Biochemist: The target is the protein component of ribonuclease P from Clostridia: MAKIQTLTLNKEFKRAYYRGRSFATPVLVVYALKNRSGENRLGLTATKKVGKAVKRNRARRVMREAFYLIEQELAQGYDFVLVARVRTAFVSMQQVLEALRRACEKLGLLR

The starting binder is a nanobody, numbered sequentially along its chain: QWQLVESGGGLVQAGGSLRLSCTASGFIVSRAINGWYRQTAGNEREWVAFISRRARLIYADSVKGRFTISRDNAKNTVYLQMNSLKPEDTAVYYCATFPYRKRGSLSWGQGTPVTVSS

Predicted structure:
């Protein structure tokens, strides 16, 4: 079981927000920025607008699980930042997966 | 028409094993993400396991180490091997598939009941 590399530094998130391409869905926003490592990396953001800690943790978990399921079907070498919306904590992981796949399709990032 | 048919449920003693099957018709399971859900009386369906198109596996914490999802592409069938069963595993088990083209929702089978007696 391969672990997906994660973004750990605030500047990495900021670069994706400012330089990356993005697509917003009702369920989440996807940012993608080409990186130099050749491997995909994942950042997850759930602000206090999503809810309290339990809801924010659920939002991050469903986004992480959805990304893990489709990551090898995506273009490689990108930093992906997934930003939760209010609805993210209230939908199933499969609904997040559907939205994530659509966003990546619109960004030209399905292999 | 796309269909999913679950089978293999039944009554089993705690500590026992069951293997559930989900056979698809009208589409190819290996071109989709496949999953198992379960539902107990009075509760919402909860996911149990998923297998991606390239066989990445995710399990719910409550079943990790006991359940194994797998796929037989030649039989167009997804399996759930359930070992070390506990009474709390009693539920109706459903298989599901994603993406379901031209639909925004999960596609379900009719379910197969599993009862684990103590």
């Amino acid at each position: 079981m391969a672990k997906i590399q994660t973004l750990t530094l605030n500047k990495e998130f900021k670069r994706a927000y400012y330089r990356g391409r993005s697509f917003a869905t009702p369920v989440l926003v996807v940012y993608a920025l080409k990186n130099r490592s050749g491997e995909n990396r994942l950042g997850l953001t759930a602000t206090k607008k999503v809810g309290k800690a339990v809801k924010r943790n659920r939002a991050r978990r469903v986004m992480r699980e959805a990304f893990y399921l489709i990551e090898q079907e995506l273009a490689q070498g990108y930093d992906f930042v997934l930003v939760a919306r209010v609805r993210t904590a209230f939908v199933s992981m499969q609904q997040v997966l559907e939205a994530l796949r659509r966003a990546c399709e619109k960004l030209g990032l399905l292999r | 028409q796309w269909q999913l048919v679950e089978s293999g449920g039944g009554l089993v003693q705690a500590g026992g094993s069951l293997r559930l099957s989900c056979t698809a018709s009208g589409f190819i399971v290996s071109r989709a993400i496949n999953g198992w859900y379960r539902q107990t009386a009075g509760n919402e369906r909860e996911w149990v396991a998923f297998i991606s198109r390239r066989a990445r596996l995710i399990y719910a914490d409550s079943v990790k180490g006991r359940f194994t999802i797998s796929r037989d592409n030649a039989k167009n069938t997804v399996y759930l091997q359930m070992n070390s069963l506990k009474p709390e595993d009693t539920a109706v088990y459903y298989c599901a598939t994603f993406p379901y083209r031209k639909r925004g929702s999960l596609s379900w089978g009719q379910g197969t009941p599993v009862t684990v007696s103590s």

Structural biologist: Every verdict on binding here comes from predicted structures, so both structures and outcomes are computed rather than measured.

Biochemist: How does R56H affect the binder's recognition of the target?

Structural biologist: Predicted recognition suffers badly. In CDR2, R56 lies against the target's Y68, E71 and Q72, forming a salt bridge with E71 and a hydrogen bond to the Y68 backbone. With histidine, the binder cannot be placed reliably. A shorter, mostly neutral side chain probably cannot replace those interactions, and R56 stays.

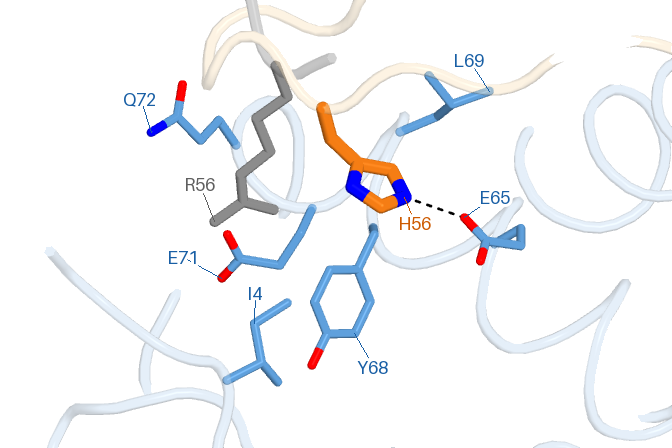
R56H, with the old side chain gray, the new one orange and target residues, including Y68, E71 and Q72, blue. Here and below, any dashes link polar atoms that lie close in one sampled model; the text follows the consensus of the predictions, so the two can differ.

Biochemist: Rate I33V/F98Y/G104D as positive, negative or null for affinity.

Structural biologist: Strongly negative, the prediction says. Beforehand, I33 in CDR1 touches the target's L69 and L97, while in CDR3, F98 meets target L97 and E98, and G104 grazes that glutamate. No dependable arrangement emerges afterwards, so the blame cannot be divided, and all three substitutions are dropped.

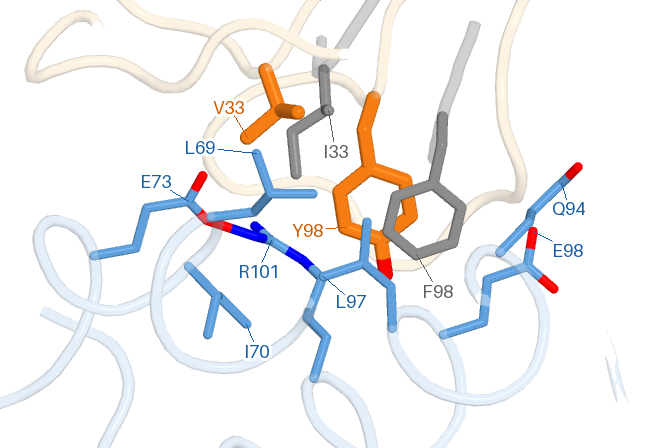
F98Y and I33V, with target residues including L69, L97 and E98.

Biochemist: Good or bad for binding: L106E?

Structural biologist: Neither, as modelled. Glutamate keeps this CDR3 leucine's contact with target Q94 and adds a hydrogen bond to it. Elsewhere, binder Y100 reaches target E73 and binder R101 bonds to the backbone of target R111, but binder I58 leaves target E65. These changes bring no clear benefit, so leucine remains.

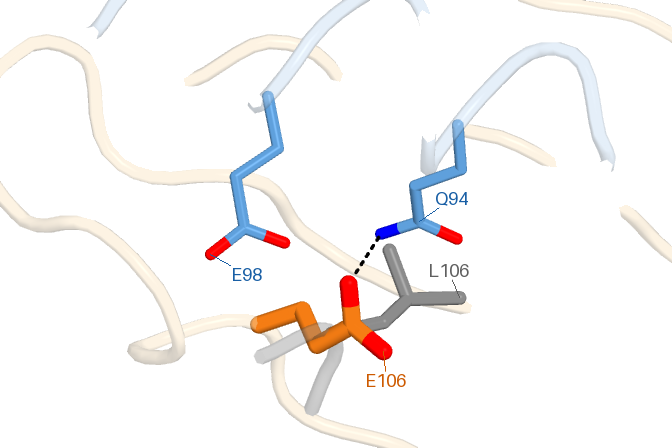
L106E near target Q94 and E98, with the old binder laid onto the new pose.

Biochemist: Help me understand what R54G does to recognition.

Structural biologist: Predicted recognition improves. R54 in CDR2 rests on target Q72, but its positive charge sits near target R111. Glycine removes that charge and hydrogen-bonds to the same glutamine through its backbone. Either change may help in this setting, and R54G joins the best design so far.

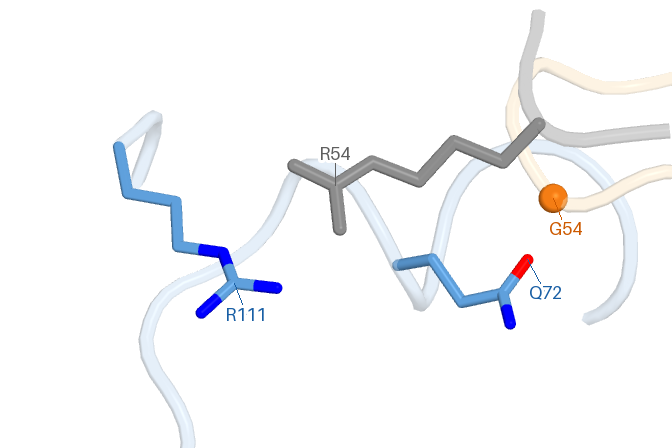
R54G beside the target's Q72 and R111.

Biochemist: Is G104T positive, negative or null for affinity?

Structural biologist: Null, most likely, in the prediction. Neither glycine nor threonine holds a lasting contact with the target here. A salt bridge appears between binder D61 and target R61 without evident benefit, and glycine is retained.

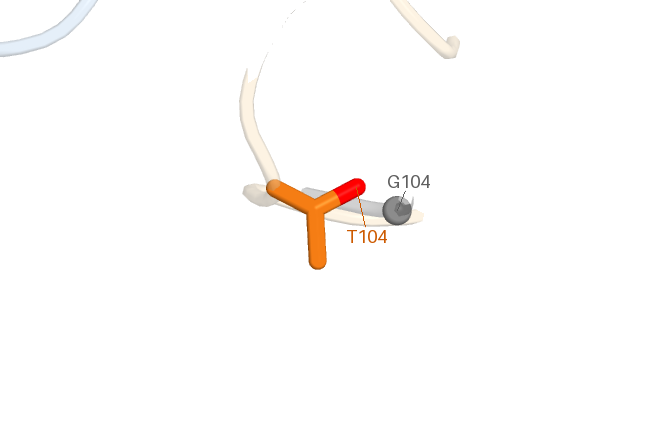
G104T, with the old binder laid onto the new pose and no target residue close enough to draw.

Biochemist: Is R56Y good or bad for binding?

Structural biologist: Bad, by prediction. Tyrosine lies against the target's M1, Y68 and L69, but gives up the salt bridge to E71 and the hydrogen bond to the Y68 backbone. Binder I58 also loses target Y68. Aromatic packing seems a poor exchange for arginine's polar interactions, so arginine stays.

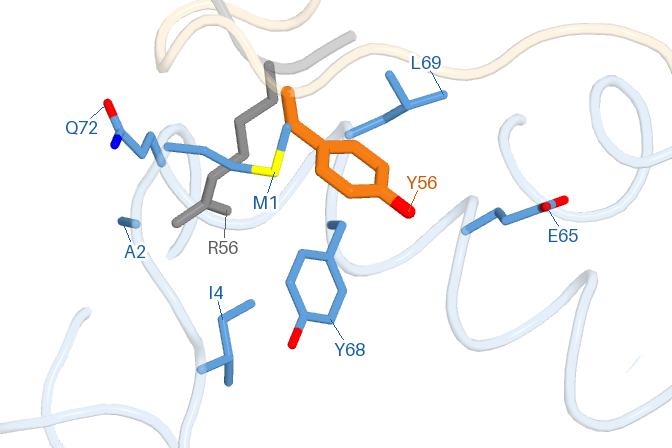
R56Y among target residues including M1, Y68 and L69.

Biochemist: What happens to recognition with I58T?

Structural biologist: It is predicted to suffer. I58 in CDR2 spans the target's E65, Y68 and L69, whereas threonine reaches only L69. This stretch of helix probably prefers a larger, more hydrophobic partner, and the substitution is set aside.

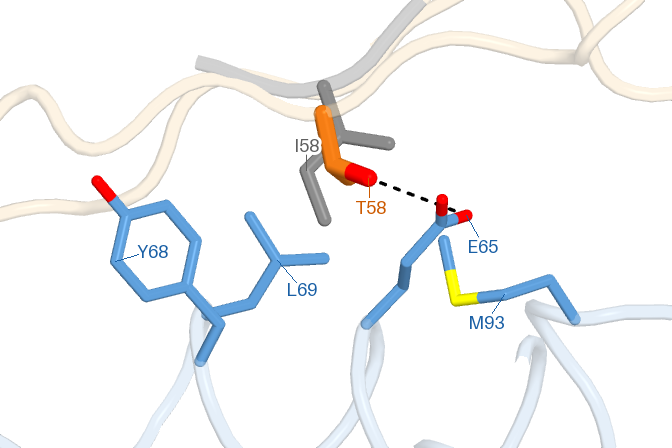
I58T with the target's E65, Y68, L69 and M93.

Biochemist: How would you rate L106F for affinity?

Structural biologist: Positive, as computed. In the best design so far, L106 has no persistent target contact, while phenylalanine lies across the target's Q94, L97 and E98. Its broad ring plausibly covers that helix better. Binder F50 gains target L97 and binder Y100 gains target E73, although packing is lost between binder Y37 and target Q94, and between binder R56 and target E71. L106F is carried forward.

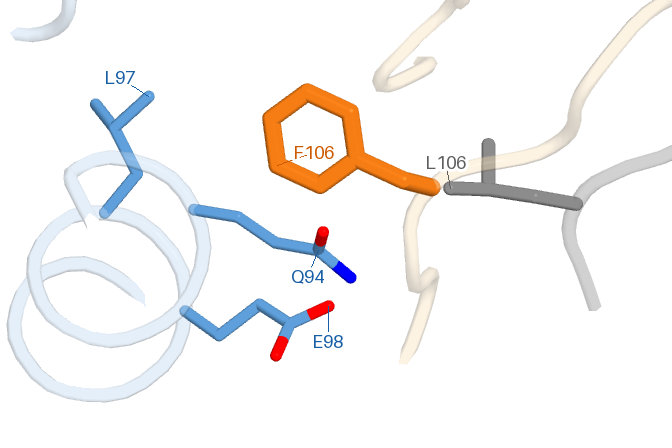
L106F near target Q94, L97 and E98, with the old binder laid onto the new pose.

Biochemist: Good or bad for binding: G54Y/R56I/K102H?

Structural biologist: Very bad, according to the prediction. Y54 touches target Q72 but lacks glycine's backbone hydrogen bond. I56 only brushes the target's A2, Y68 and L69, with no bridge to E71, and H102 in CDR3 loses lysine's contact with target E105. Binder F50, S52 and I58 shed contacts too. Losing R56 is a plausible cause, given the earlier steps, but it isn't isolated here. None is kept.

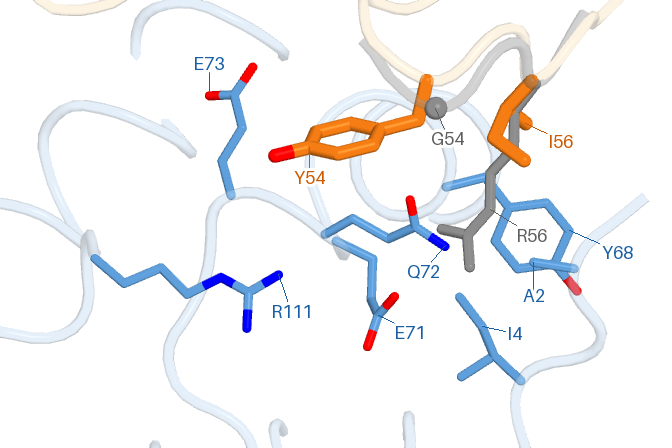
R56I and G54Y, with target residues including Y68, E71 and Q72.

Biochemist: How does recognition respond to I58N?

Structural biologist: It suffers severely in the prediction. Like threonine, asparagine keeps target L69 and loses E65 and Y68. Binder F50 also parts from target L97, though the backbone of binder Y100 gains a hydrogen bond to target R101. A polar amide probably suits this largely hydrophobic patch poorly, so isoleucine remains.

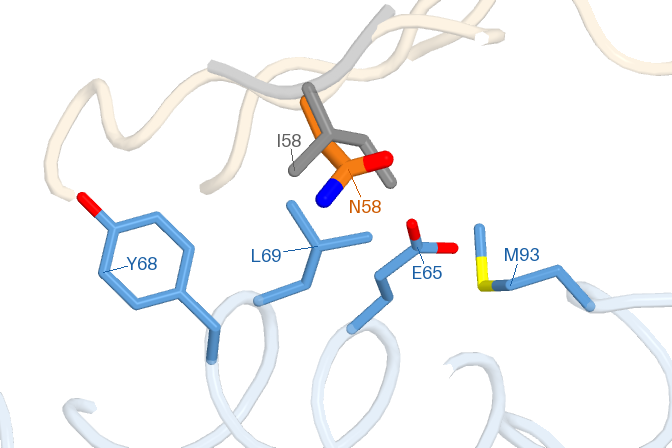
I58N beside target E65, Y68, L69 and M93.

Biochemist: Rate F98L for affinity: positive, negative or null?

Structural biologist: Positive is the prediction. Leucine still touches the target's L97 and R101, but gives up phenylalanine's contact with E98 and its backbone hydrogen bond to that arginine. Those local losses don't explain the improvement. However, binder Y37 in the framework now meets target Q94 and hydrogen-bonds to it, so the smaller residue may let neighbours settle better. F98L is kept.

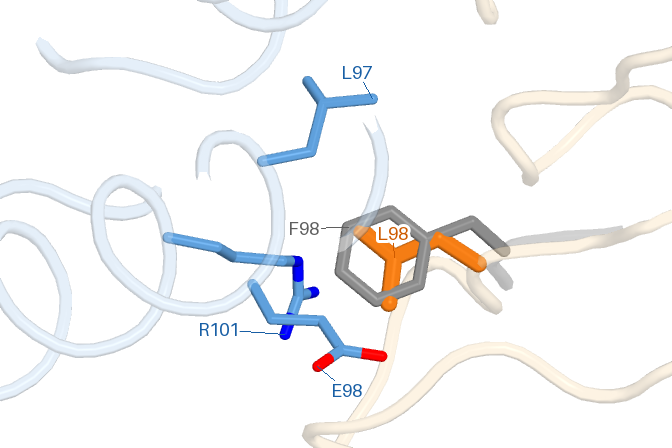
F98L with the target's L97, E98 and R101.

Biochemist: Is R53V/G54R/I58L good or bad for binding?

Structural biologist: Good, as modelled. In CDR2, V53 sits against target E73, which arginine was only grazing. R54 returns to target Q72, again near the like charge of R111, and L58 holds target E65 and L69 but releases Y68. The hydrogen bond to target Q72 from binder S52 gives way to one from R56, and binder I33 loses target I70. All three substitutions go forward, with no separate credit. Arginine at 54 is evidently tolerable in this company.

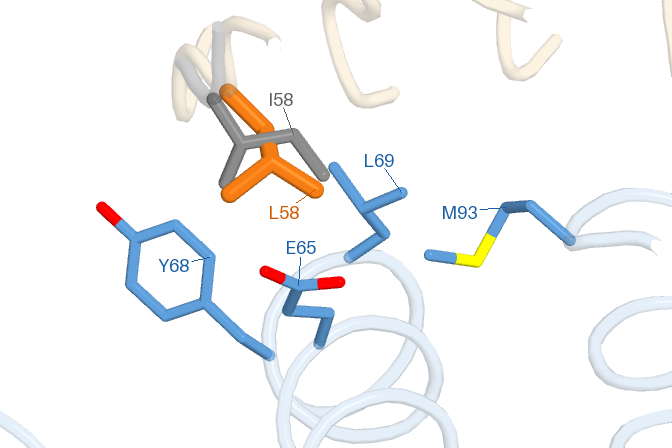
I58L near target E65, Y68, L69 and M93.

Biochemist: What is the effect of S52R on recognition?

Structural biologist: Predicted recognition falls sharply. The small CDR2 serine sits against target L69, and with arginine there is no trustworthy placement of the binder. Crowding is a reasonable guess, though there are no new contacts to confirm it. Serine stays.

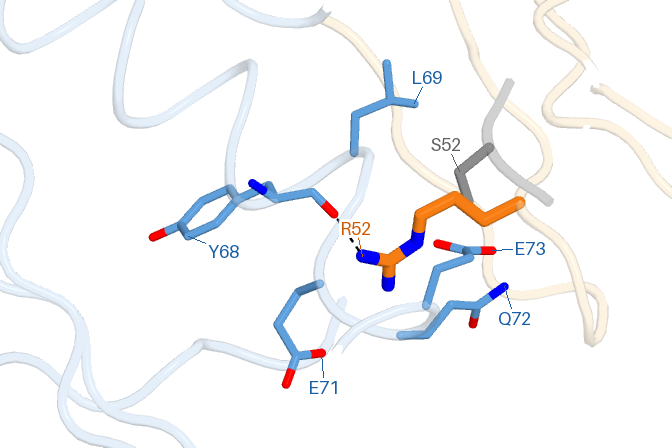
S52R among target residues including L69, Q72 and E73.

Biochemist: Positive, negative or null for affinity: Y100L?

Structural biologist: Positive, the prediction suggests. This CDR3 tyrosine touches target E73 and hydrogen-bonds to the backbone of target R111. Leucine instead nestles against the target's I70, E73 and R101, bonding to the last through its own backbone. Binder I33 regains target I70, while binder L98 and P99 lose contacts with target R101. The branched side chain may fit better between the helices, and Y100L enters the best design so far.

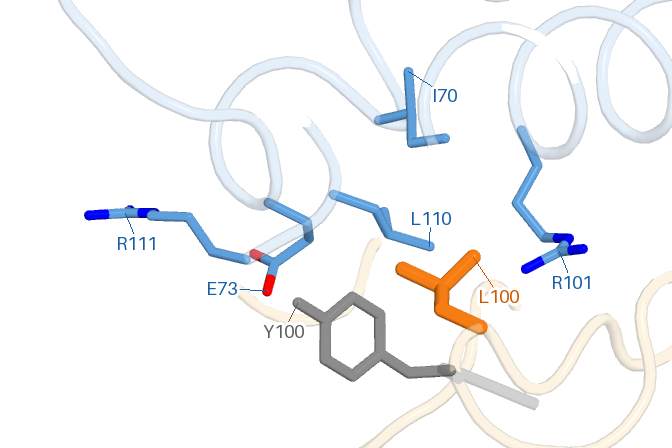
Y100L with target residues including I70, E73, R101 and R111.

Biochemist: Would G104S be good or bad for binding?

Structural biologist: Neither, by prediction. Serine, like glycine, only skims the target's E98 and R101. Binder L98 and the backbone of binder R103 pick up contacts with target R101, but to little apparent effect, so the substitution isn't adopted.

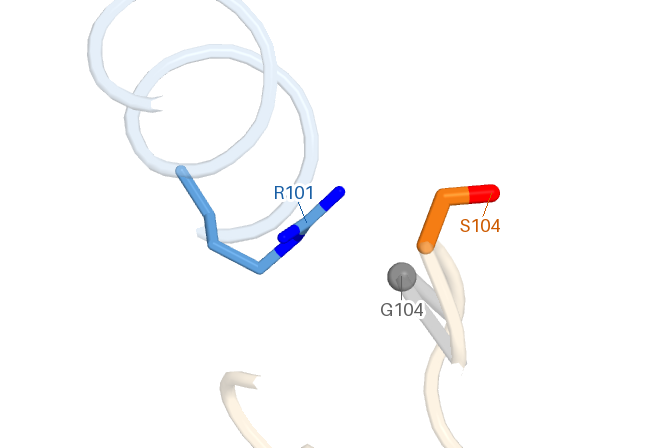
G104S beside the target's R101.

Biochemist: And how does G104D alone affect recognition?

Structural biologist: Predicted recognition looks essentially the same. Where glycine makes only glancing contact, aspartate forms salt bridges with the target's R101 and R102, but also approaches its negatively charged E105. Repulsion and the cost of shedding water may cancel the attraction. Glycine remains.

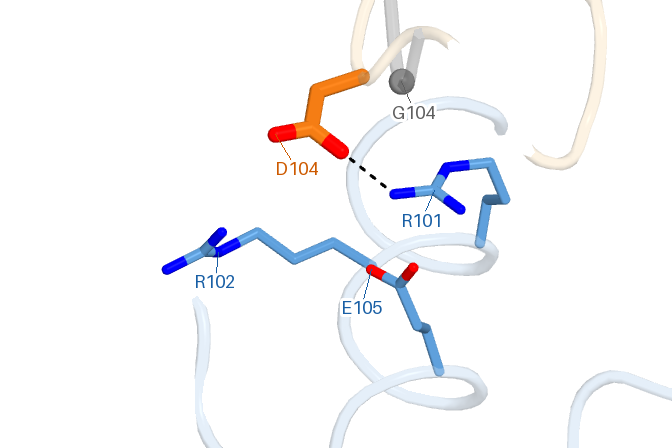
G104D with target R101, R102 and E105.

Biochemist: How does R56E rate for affinity?

Structural biologist: Negative, as computed. Glutamate still touches target Y68 and hydrogen-bonds to Q72, but the bond to the Y68 backbone and the bridge to E71 vanish. An acidic side chain can supply neither, which probably explains the decline. R56 is retained.

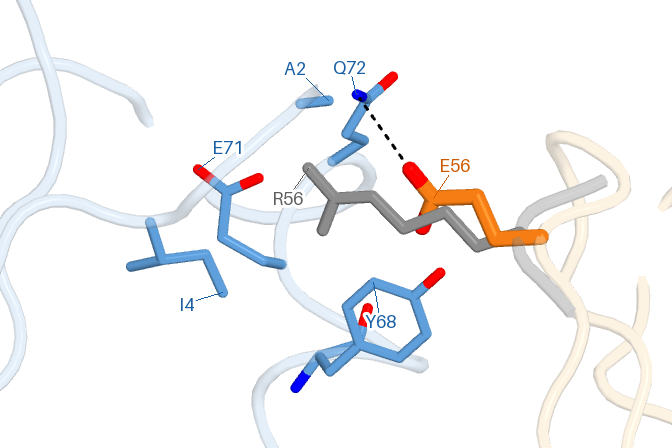
R56E near target residues including Y68, E71 and Q72.

Biochemist: Good or bad for binding: I33V/F50Y/F106L?

Structural biologist: Bad, in the prediction. V33 scarcely reaches the target's L69, I70 and L97, where isoleucine sits snugly. Y50 in CDR2 preserves phenylalanine's contacts with target L69, M93 and L97. L106 keeps target Q94 and a backbone hydrogen bond to E98, but no longer covers L97 or E98. Thinner hydrophobic packing may be responsible, though this step cannot single out a substitution. None goes forward.

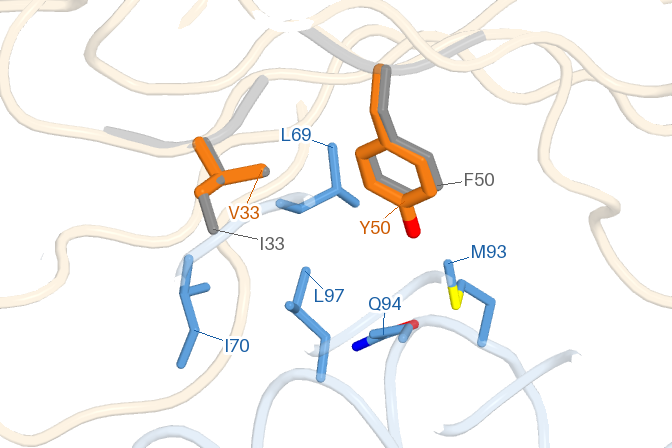
F50Y and I33V, with target residues including L69, I70, M93 and L97.

Biochemist: What does R56D do to recognition?

Structural biologist: Recognition is expected to suffer. Aspartate keeps only the packing against target Y68, losing the hydrogen bond to its backbone and the interactions with target E71 and Q72. It seems both too short and unsuitably charged, so arginine stays.

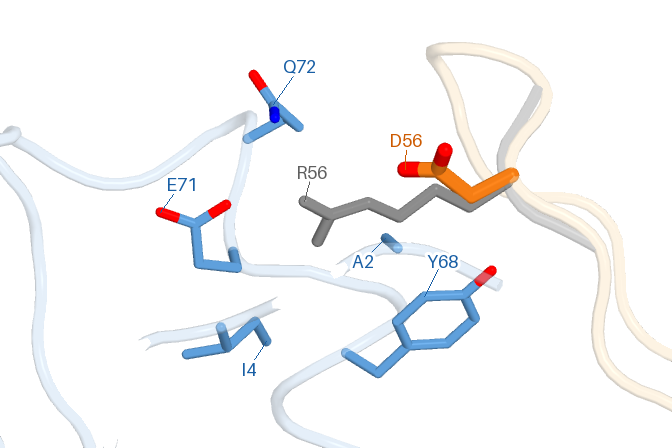
R56D beside target residues including Y68, E71 and Q72.

Biochemist: Which design is best overall?

Structural biologist: The one carrying R53V/I58L/F98L/Y100L/L106F, with position 54 back at its original arginine. It is predicted to bind far better than the start, and its interface is modelled with confidence: QWQLVESGGGLVQAGGSLRLSCTASGFIVSRAINGWYRQTAGNEREWVAFISVRARLLYADSVKGRFTISRDNAKNTVYLQMNSLKPEDTAVYYCATLPLRKRGSFSWGQGTPVTVSS

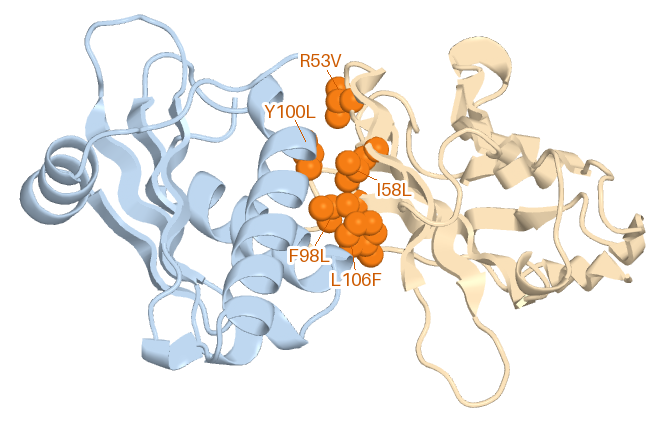
The whole final complex, with the target pale blue, the binder pale orange and side chains that differ from the start as orange spheres.

Biochemist: What does this target want from a binder?

Structural biologist: The predictions favor hydrophobic cover over the target's helical L69, I70, M93 and L97, supplied by the binder's I33, F50, L58, L98, L100 and F106. Shape seems to matter, since single substitutions favor leucine over the original aromatics at 98 and 100, but phenylalanine over leucine at 106. The framework contributes too, with Y37 and W108 against target Q94, and W47 against target M93.

Beside that patch, they favor arginine at binder position 56, reaching the target's E71, Q72 and Y68 backbone; every replacement tried fares worse. They argue against small polar residues at binder position 58 and a bulky arginine at 52. Binder position 104 is indifferent to the single substitutions tried, even one that adds salt bridges.